Target, the sugar phosphatase YfbT from Dictyobacter: MTKKKDYSKVLICRILLFDLDGVLVDSIANVERHWSDWAKRHQLDVQQVLGTIHGRRTIDTIRQVAPKLPAEIEARYLDDIQTLDTKEVAATAGAAELLAQLAPEQWAVVTSGPATLARARLKAAGLPMPRLLISGNDVKQGKPHPEGYLKGAELMQAEPEECLVIEDSLPGIEAAHAAHIPAIAVGTTHPRNELKNAELWIPSLKLLSIIDTEEDDEIALAVSE

Starting minibinder: MQSDHARAMIRAYRANRELAERLRESGDEEDANIRGVILEVDEDIDDDDDDVYTFKGYLFDRNGRVVRRYRIRVNLRTDEIEIREI

Modelled complex:
């Protein structure tokens, strides 16, 4: 008689550090619409711009794709219009269920966007507000630099090896690894082959469950089959 | 109440993590880079004993590369855990 096997894999951490867009919220259509309109207005190659935006701060993308434009002004415009227009923003599959299993002190959000935009997207998605949110404006250097994830770990009073990052983008996974924090990649935005350097890849947060370890401050994150 | 399988997974994970910690402190430069453990079901092993579960454990470094691999056998009746590098 074959024994019941509930899960294929498990990792244990004390703190989950979530990226926002593409991980907790599905904002891809909204983000690409606004960036496409912006690129057209400035007579830029839309596909080149869209290939640069994911996982990065707005100002960092503008500096790369349009270095002659006033980056701070253009970034404020884009961040503001996206904050006011949250159409097509929803929770990713499994996000609400996973967050409901976590105590508020067990997780934080580390996002490339400004705090006002992040909160607007969380509200539009119907998701709880994190006690700690590290925004793009809280760091001197954005992803792939580790500053945001290191700050998140520090303010949650955890060593990097006690944390686990959940990300959907290459710059985000690179930021986690530069911080010496293991990462789970979620296949929301990019094909699996672009995210192979993550410690684990999953197609959706729906596959994640939290199982009881009898330790109050541990998170045992198990992957369903 | 969690299943026997989930209980065995947590026991196996903790045993592998304890070994990983000792390796990190051993003075070996490659082992000093160990940052974590992933545990998975060992699909190649089907134990006949209902109280025995077998897993693969992977120790990874700060770049996500697997640096050591183990087979871990947990006996829930006797509380014995066997770990073998593979």
């Amino acid at each position: 008689m074959t024994k019941k096997k509930d899960y294929s894999k498990v990792l244990i951490c004390r703190i989950l550090l979530f990226d926002l867009d593409g991980v907790l919220v599905d904002s891809i259509a909204n983000v690409e619409r606004h960036w496409s309109d912006w690129a057209k207005r400035h007579q830029l190659d839309v596909q080149q711009v869209l290939g640069t935006i994911h996982g990065r701060r707005t100002i960092d993308t503008i500096r790369q794709v349009a270095p002659k434009l006033p980056a701070e002004i253009e970034a404020r415009y884009l961040d503001d219009i996206q904050t006011l227009d949250t159409k097509e923003v929803a929770a990713t599959a499994g996000a609400a269920e996973l967050l409901a299993q976590l105590a508020p002190e067990q997780w934080a959000v580390v996002t490339s966007g400004p705090a006002t935009l992040a909160r607007a997207r969380l509200k539009a998605a119907g998701l709880p507000m994190p006690r700690l949110l590290i925004s793009g404006n809280d760091v001197k250097q954005g992803k792939p630099h580790p500053e945001g994830y290191l700050k998140g770990a520090e303010l949650m009073q955890a060593e990097p090896e006690e944390c686990l990052v959940i990300e959907d983008s290459l710059p985000g996974i690179e930021a986690a690894h530069a911080a010496h924090i293991p990462a789970i990649a979620v296949g929301t935005t990019h094909p699996r082959n672009e995210l192979k350097n993550a410690e684990l890849w999953i197609p959706s947060l729906k596959l994640l469950s939290i199982i009881d370890t009898e330790e109050d401050d541990e998170i045992a994150l198990a992957v369903s089959e | 109440m969690q299943s026997d399988h989930a209980r065995a997974m947590i026991r196996a994970y903790r045993a592998n993590r304890e070994l990983a910690e000792r390796l990190r402190e051993s003075g070996d430069e490659e082992d000093a880079n160990i940052r974590g453990v992933i545990l998975e079901v060992d699909e190649d092993i089907d134990d006949d004993d209902d109280d025995v579960y077998t897993f693969k454990g992977y120790l990874f470094d700060r770049n996500g590369r697997v640096v050591r691999r183990y087979r871990i056998r947990v006996n829930l009746r006797t509380d014995e855990i066997e770990i073998r590098e593979i």

All structures and binding effects here are computed rather than measured.

## Trial 1

Is the H5N+D50E+R62H variant predicted to bind more strongly than the starting sequence?

Yes, stronger, and it becomes the parent sequence. Binder N5 still touches target K5 but gives up histidine's contacts with D6 and Y7. In the binder's loops, E50 only grazes target K3, and H62 meets target H180 as arginine does. These contacts do not explain the gain.

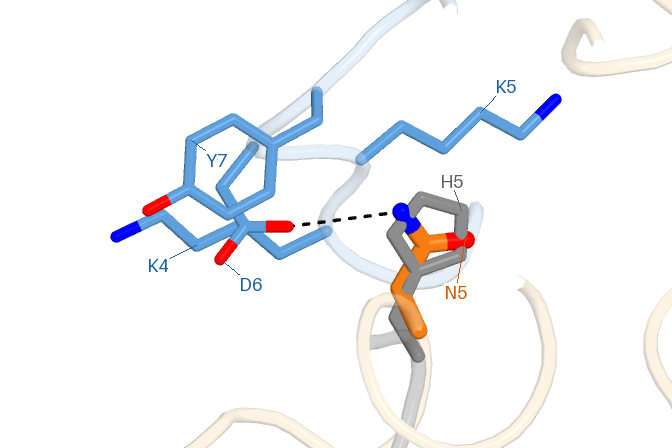
H5N, with the old side chain gray, the new one orange, and target K4, K5, D6 and Y7 blue. Dashes in these pictures mark polar contacts in a single prediction; some don't hold up in repeat predictions, and the text doesn't count them.

## Trial 2

Is A6E+I10K+R24Y expected to bind less or more avidly than the parent sequence?

Far less avidly, and no reliable complex emerges. In the parent's helix, A6 rests on target Y7 and I10 on target I211 and T213, while binder R24 has no stable partner. Putting charges into those two packed sites is a likely cause.

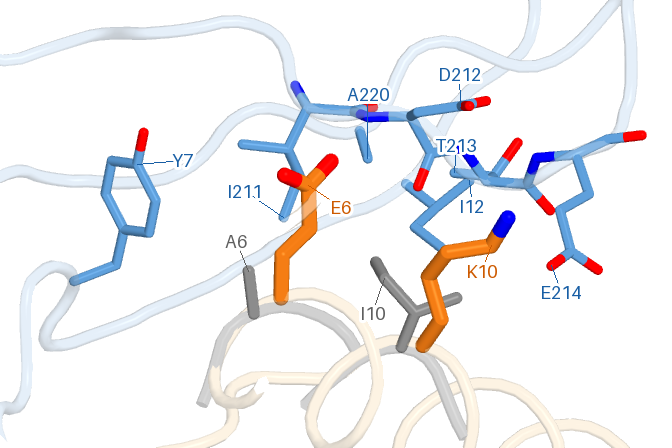
I10K+A6E overlaid on the parent's pose, near target Y7, I211 and T213.

## Trial 3

Does Q2W+S3H+G64S improve predicted affinity?

No, affinity drops. Binder W2 loses glutamine's hold on target I211 and D212, and binder H3 loses serine's hydrogen bond to target D6. The new S64 hydrogen-bonds to target H177, E199 and the N197 backbone, apparently without compensating.

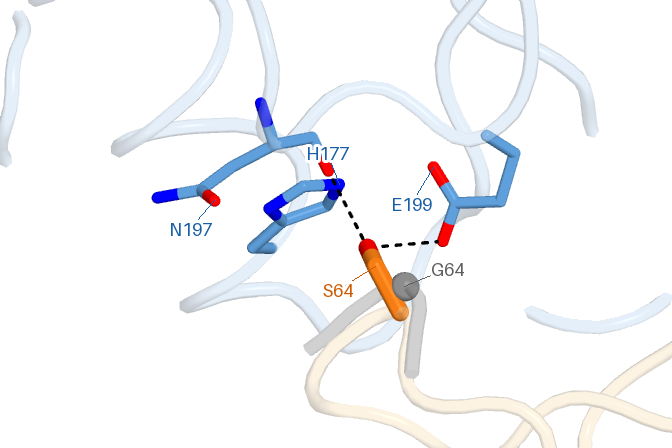
G64S beside target H177, N197 and E199.

## Trial 4

What is your call on Q2L+Y13F+G36A: keep, cut, or indifferent?

Keep; modelled binding improves, and this becomes the parent sequence. Binder L2 retains target I211, and binder F13 still covers target V10, L11 and I12, though each position sheds a hydrogen bond to the target backbone. Nonpolar side chains may suit these hydrophobic partners. Binder A36 makes no lasting contact, but its neighbors engage: R35 with target H180, and V37 with target P182 and E199. No single mutation can be credited.

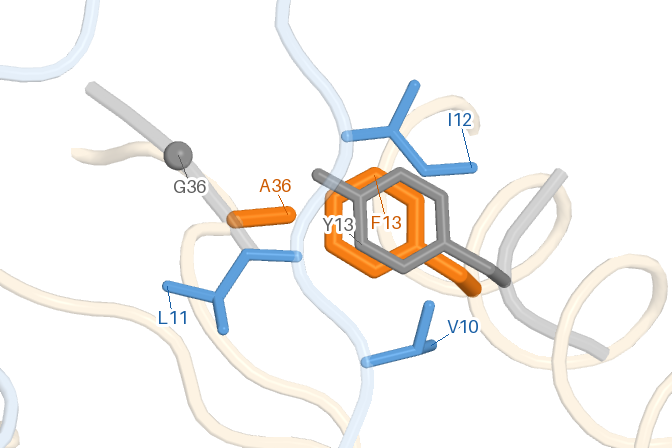
Y13F+G36A with target V10, L11 and I12.

## Trial 5

Tighter or looser predicted binding after L39W+V41N+E50D?

Much looser. Binder L39 nestles against target V10 and pairs with its backbone, whereas tryptophan, perhaps too bulky, does neither. Binder N41 keeps valine's backbone bond to target S8 but loses the packing there. Binder position 50 stays peripheral.

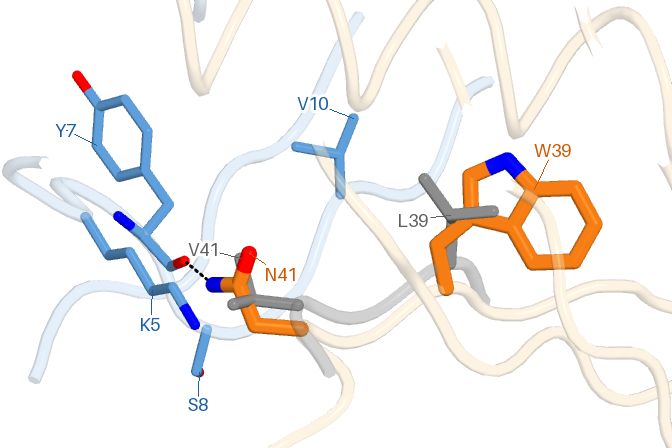
V41N+L39W with target K5, S8 and V10.

## Trial 6

Is D4P+A20M+I38V a stronger predicted binder than the parent sequence?

No, about equivalent, so the parent sequence stays. Binder positions 4 and 20 remain off the interface. Binder I38 spans target K9, L11, E199 and L200, while the shorter valine reaches only L11. New contacts, including a salt bridge from binder R24 to target E161, may offset that loss.

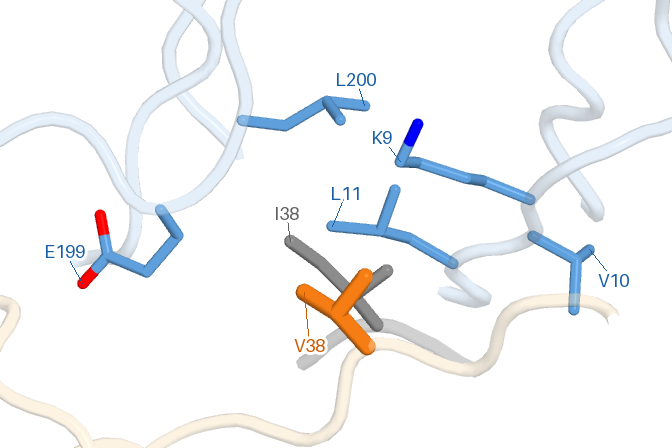
I38V among target K9, L11, E199 and L200.

## Trial 7

Would you expect F13R+R35F+D49N to bind less or more avidly?

Far less avidly in the prediction, with no dependable placement on the target. Arginine at binder position 13 probably suits the hydrophobic target V10, L11 and I12 poorly. The other mutations may also disturb hydrogen bonds from binder R35 and D49 to target H180 and K3, respectively.

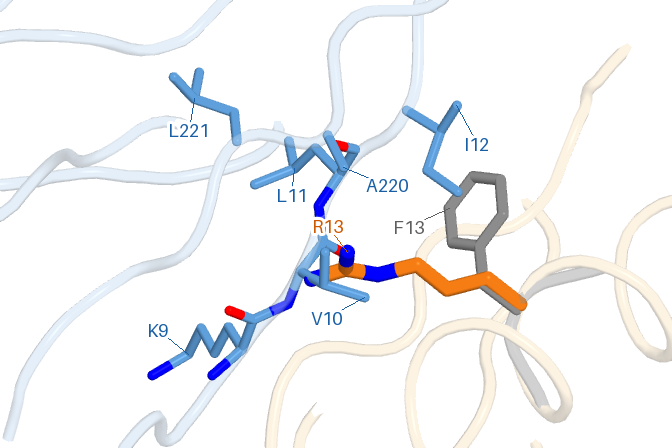
F13R overlaid on the parent's pose, near target V10, L11 and I12.

## Trial 8

Could you tell me whether I10T+I38A+D46N improves computed affinity?

No, affinity drops sharply, and the binder's position becomes uncertain. Binder D46 only skims target T2, so shrinking two well-packed isoleucines is the likelier cause. In the parent, I10 contacts target I12, I211 and T213, and I38 covers the patch around target L11.

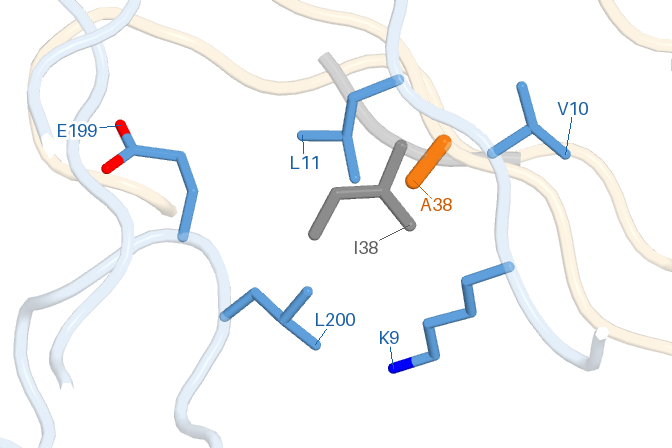
I38A with target K9, L11, E199 and L200.

## Trial 9

Keep, cut, or indifferent for I38W+L39W+Y53D?

Cut; predicted binding worsens greatly. Binder W38 retains isoleucine's partners and adds a hydrogen bond to target E199, while binder D53 trades packing on target K3 for a salt bridge. However, binder W39 again loses the backbone bond to target V10, and several helix contacts disappear, which may outweigh those additions.

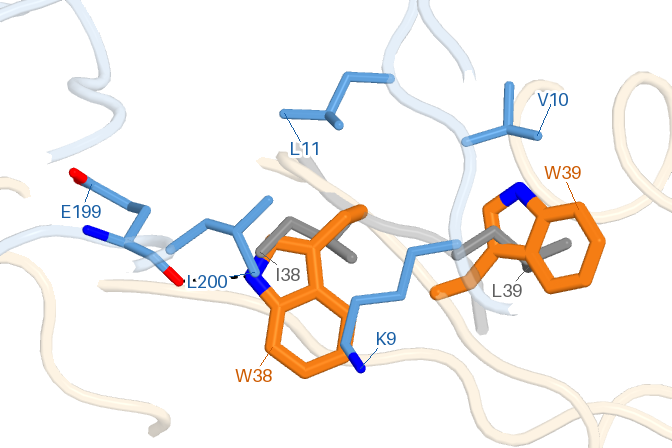
I38W+L39W with target V10, L11 and E199.

## Trial 10

Is modelled binding tighter or looser after F13W+R14E+L39F?

Much looser, with no trustworthy bound arrangement. Binder F13 and L39 share target V10, so enlarging both may crowd it. Binder R14 forms a salt bridge with target E218, which glutamate would probably repel.

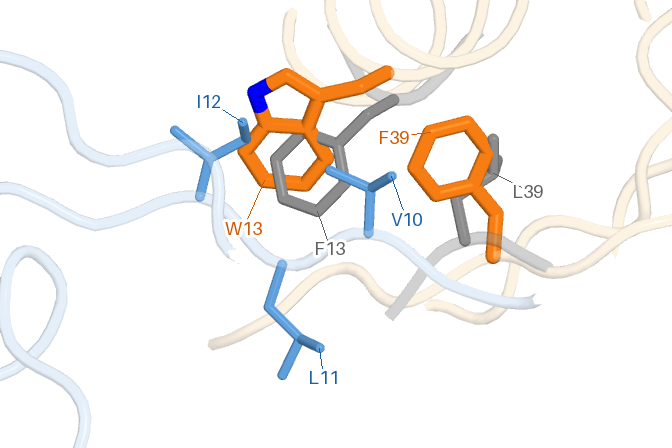
F13W+L39F with target V10, L11 and I12.

## Trial 11

Is the V41I+D42L+E50Y variant predicted to be a stronger binder?

No, far weaker. Binder I41 keeps target K5 and the backbone bond to S8, but shifts its packing from target S8 to Y7. Binder L42 and Y50 lose faint contacts with target K5 and K3. Removing two acids near these lysines may cost electrostatic attraction.

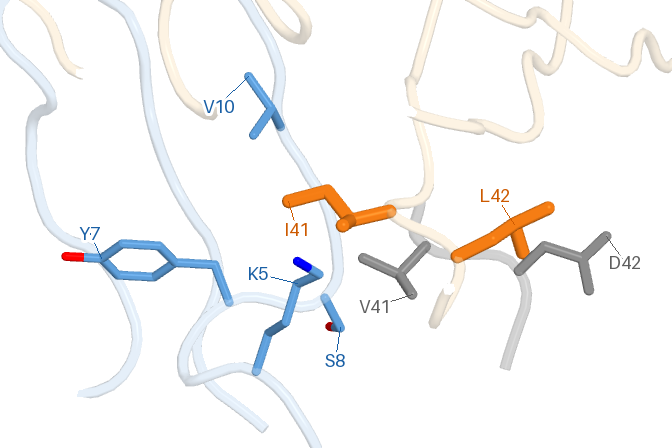
V41I+D42L with target K5, Y7 and S8.

## Trial 12

Less or more avidly: how is A6L+L39Y+E50Y predicted to bind?

Far less avidly. Binder L6 preserves alanine's contact with target Y7, and binder Y50 drops a marginal one with target K3. Binder Y39 loses both packing and backbone pairing with target V10, again suggesting that an aromatic ring fits poorly here.

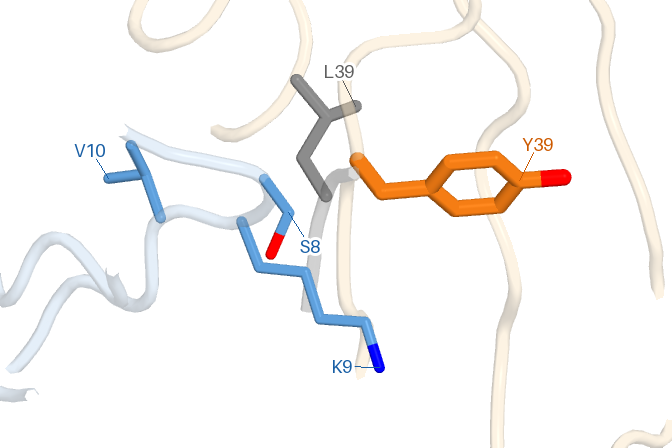
L39Y with target S8, K9 and V10.

## Trial 13

Does L2K+R17M+Y53Q raise this binder's expected affinity?

No, affinity falls steeply. Binder K2 leaves the hydrophobic target I211, uncharged M17 cannot keep arginine's salt bridge to target E218, and Q53 lacks the ring that lies against target K3. Any of these losses could contribute.

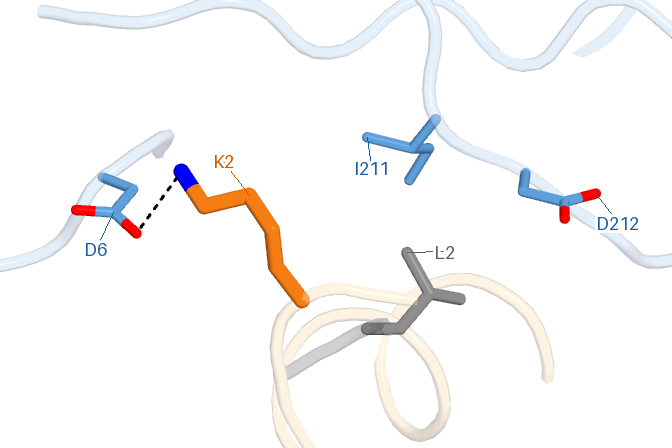
L2K with target D6, I211 and D212.

## Trial 14

What is the call on R35H+E40I+D49S: keep, cut, or indifferent?

Cut; computed binding is much worse. Binder H35 adds contacts with target I181, P182 and E199, while binder I40 and S49 retain target K9 and K3, respectively. Elsewhere, binder V37 loses target P182 and E199, and binder I10 loses target I211. These mixed changes do not clearly explain so large a drop.

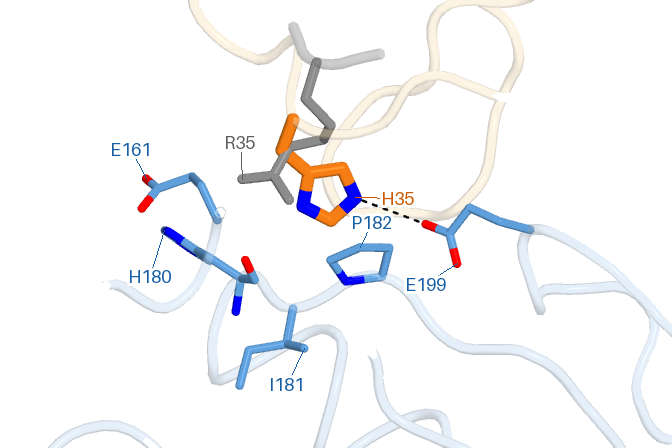
R35H with target H180, I181, P182 and E199.

## Trial 15

Tighter or looser predicted binding with M9I+I38Q+L39I?

Much looser. Binder I9 lacks methionine's reach to target Y7, and polar Q38 keeps only target L11. Binder I39 preserves the backbone bond to target V10 but loses the packing, suggesting that leucine's shape matters too.

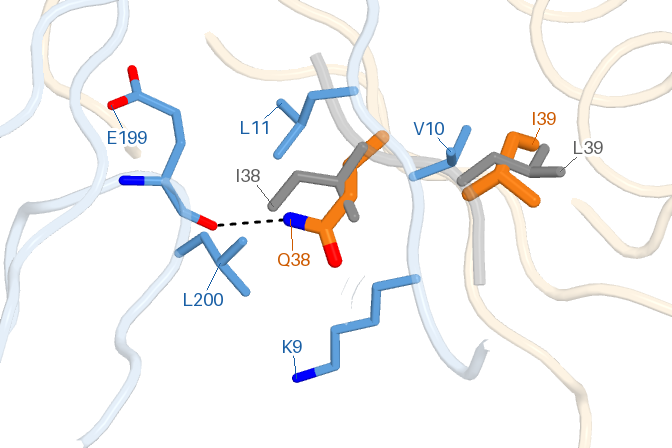
I38Q+L39I with target V10, L11 and L200.

## What the predictions favor

The best design carries Q2L+H5N+Y13F+G36A+D50E+R62H: MLSDNARAMIRAFRANRELAERLRESGDEEDANIRAVILEVDEDIDDDDEDVYTFKGYLFDHNGRVVRRYRIRVNLRTDEIEIREI

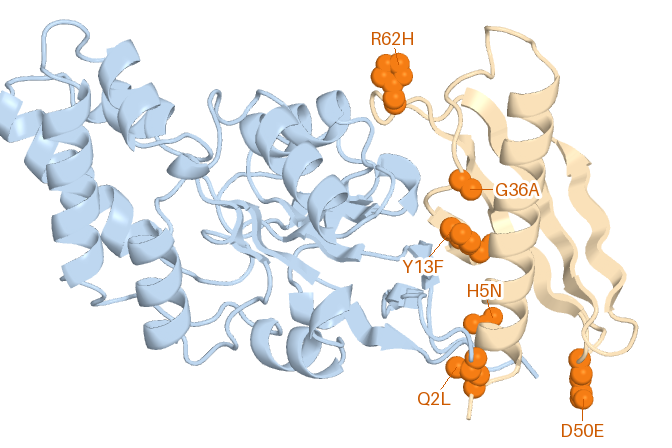
The final complex, with the target pale blue, the binder pale orange and mutated side chains as orange spheres.

The predictions favor a binder strand whose L39 and V41 pair with the backbone of target V10 and S8, with an aliphatic residue, isoleucine or valine, at 38. They also favor nonpolar binder L2, A6, M9, I10 and F13 over target Y7, V10, L11, I12 and I211, and positive binder R14 and R17 beside target E218.

Because the mutations come in groups, individual effects remain inferences. Still, the predictions argue against aromatics at binder position 39, charges at 2, 6, 10 or 13, and removing either arginine that faces target E218.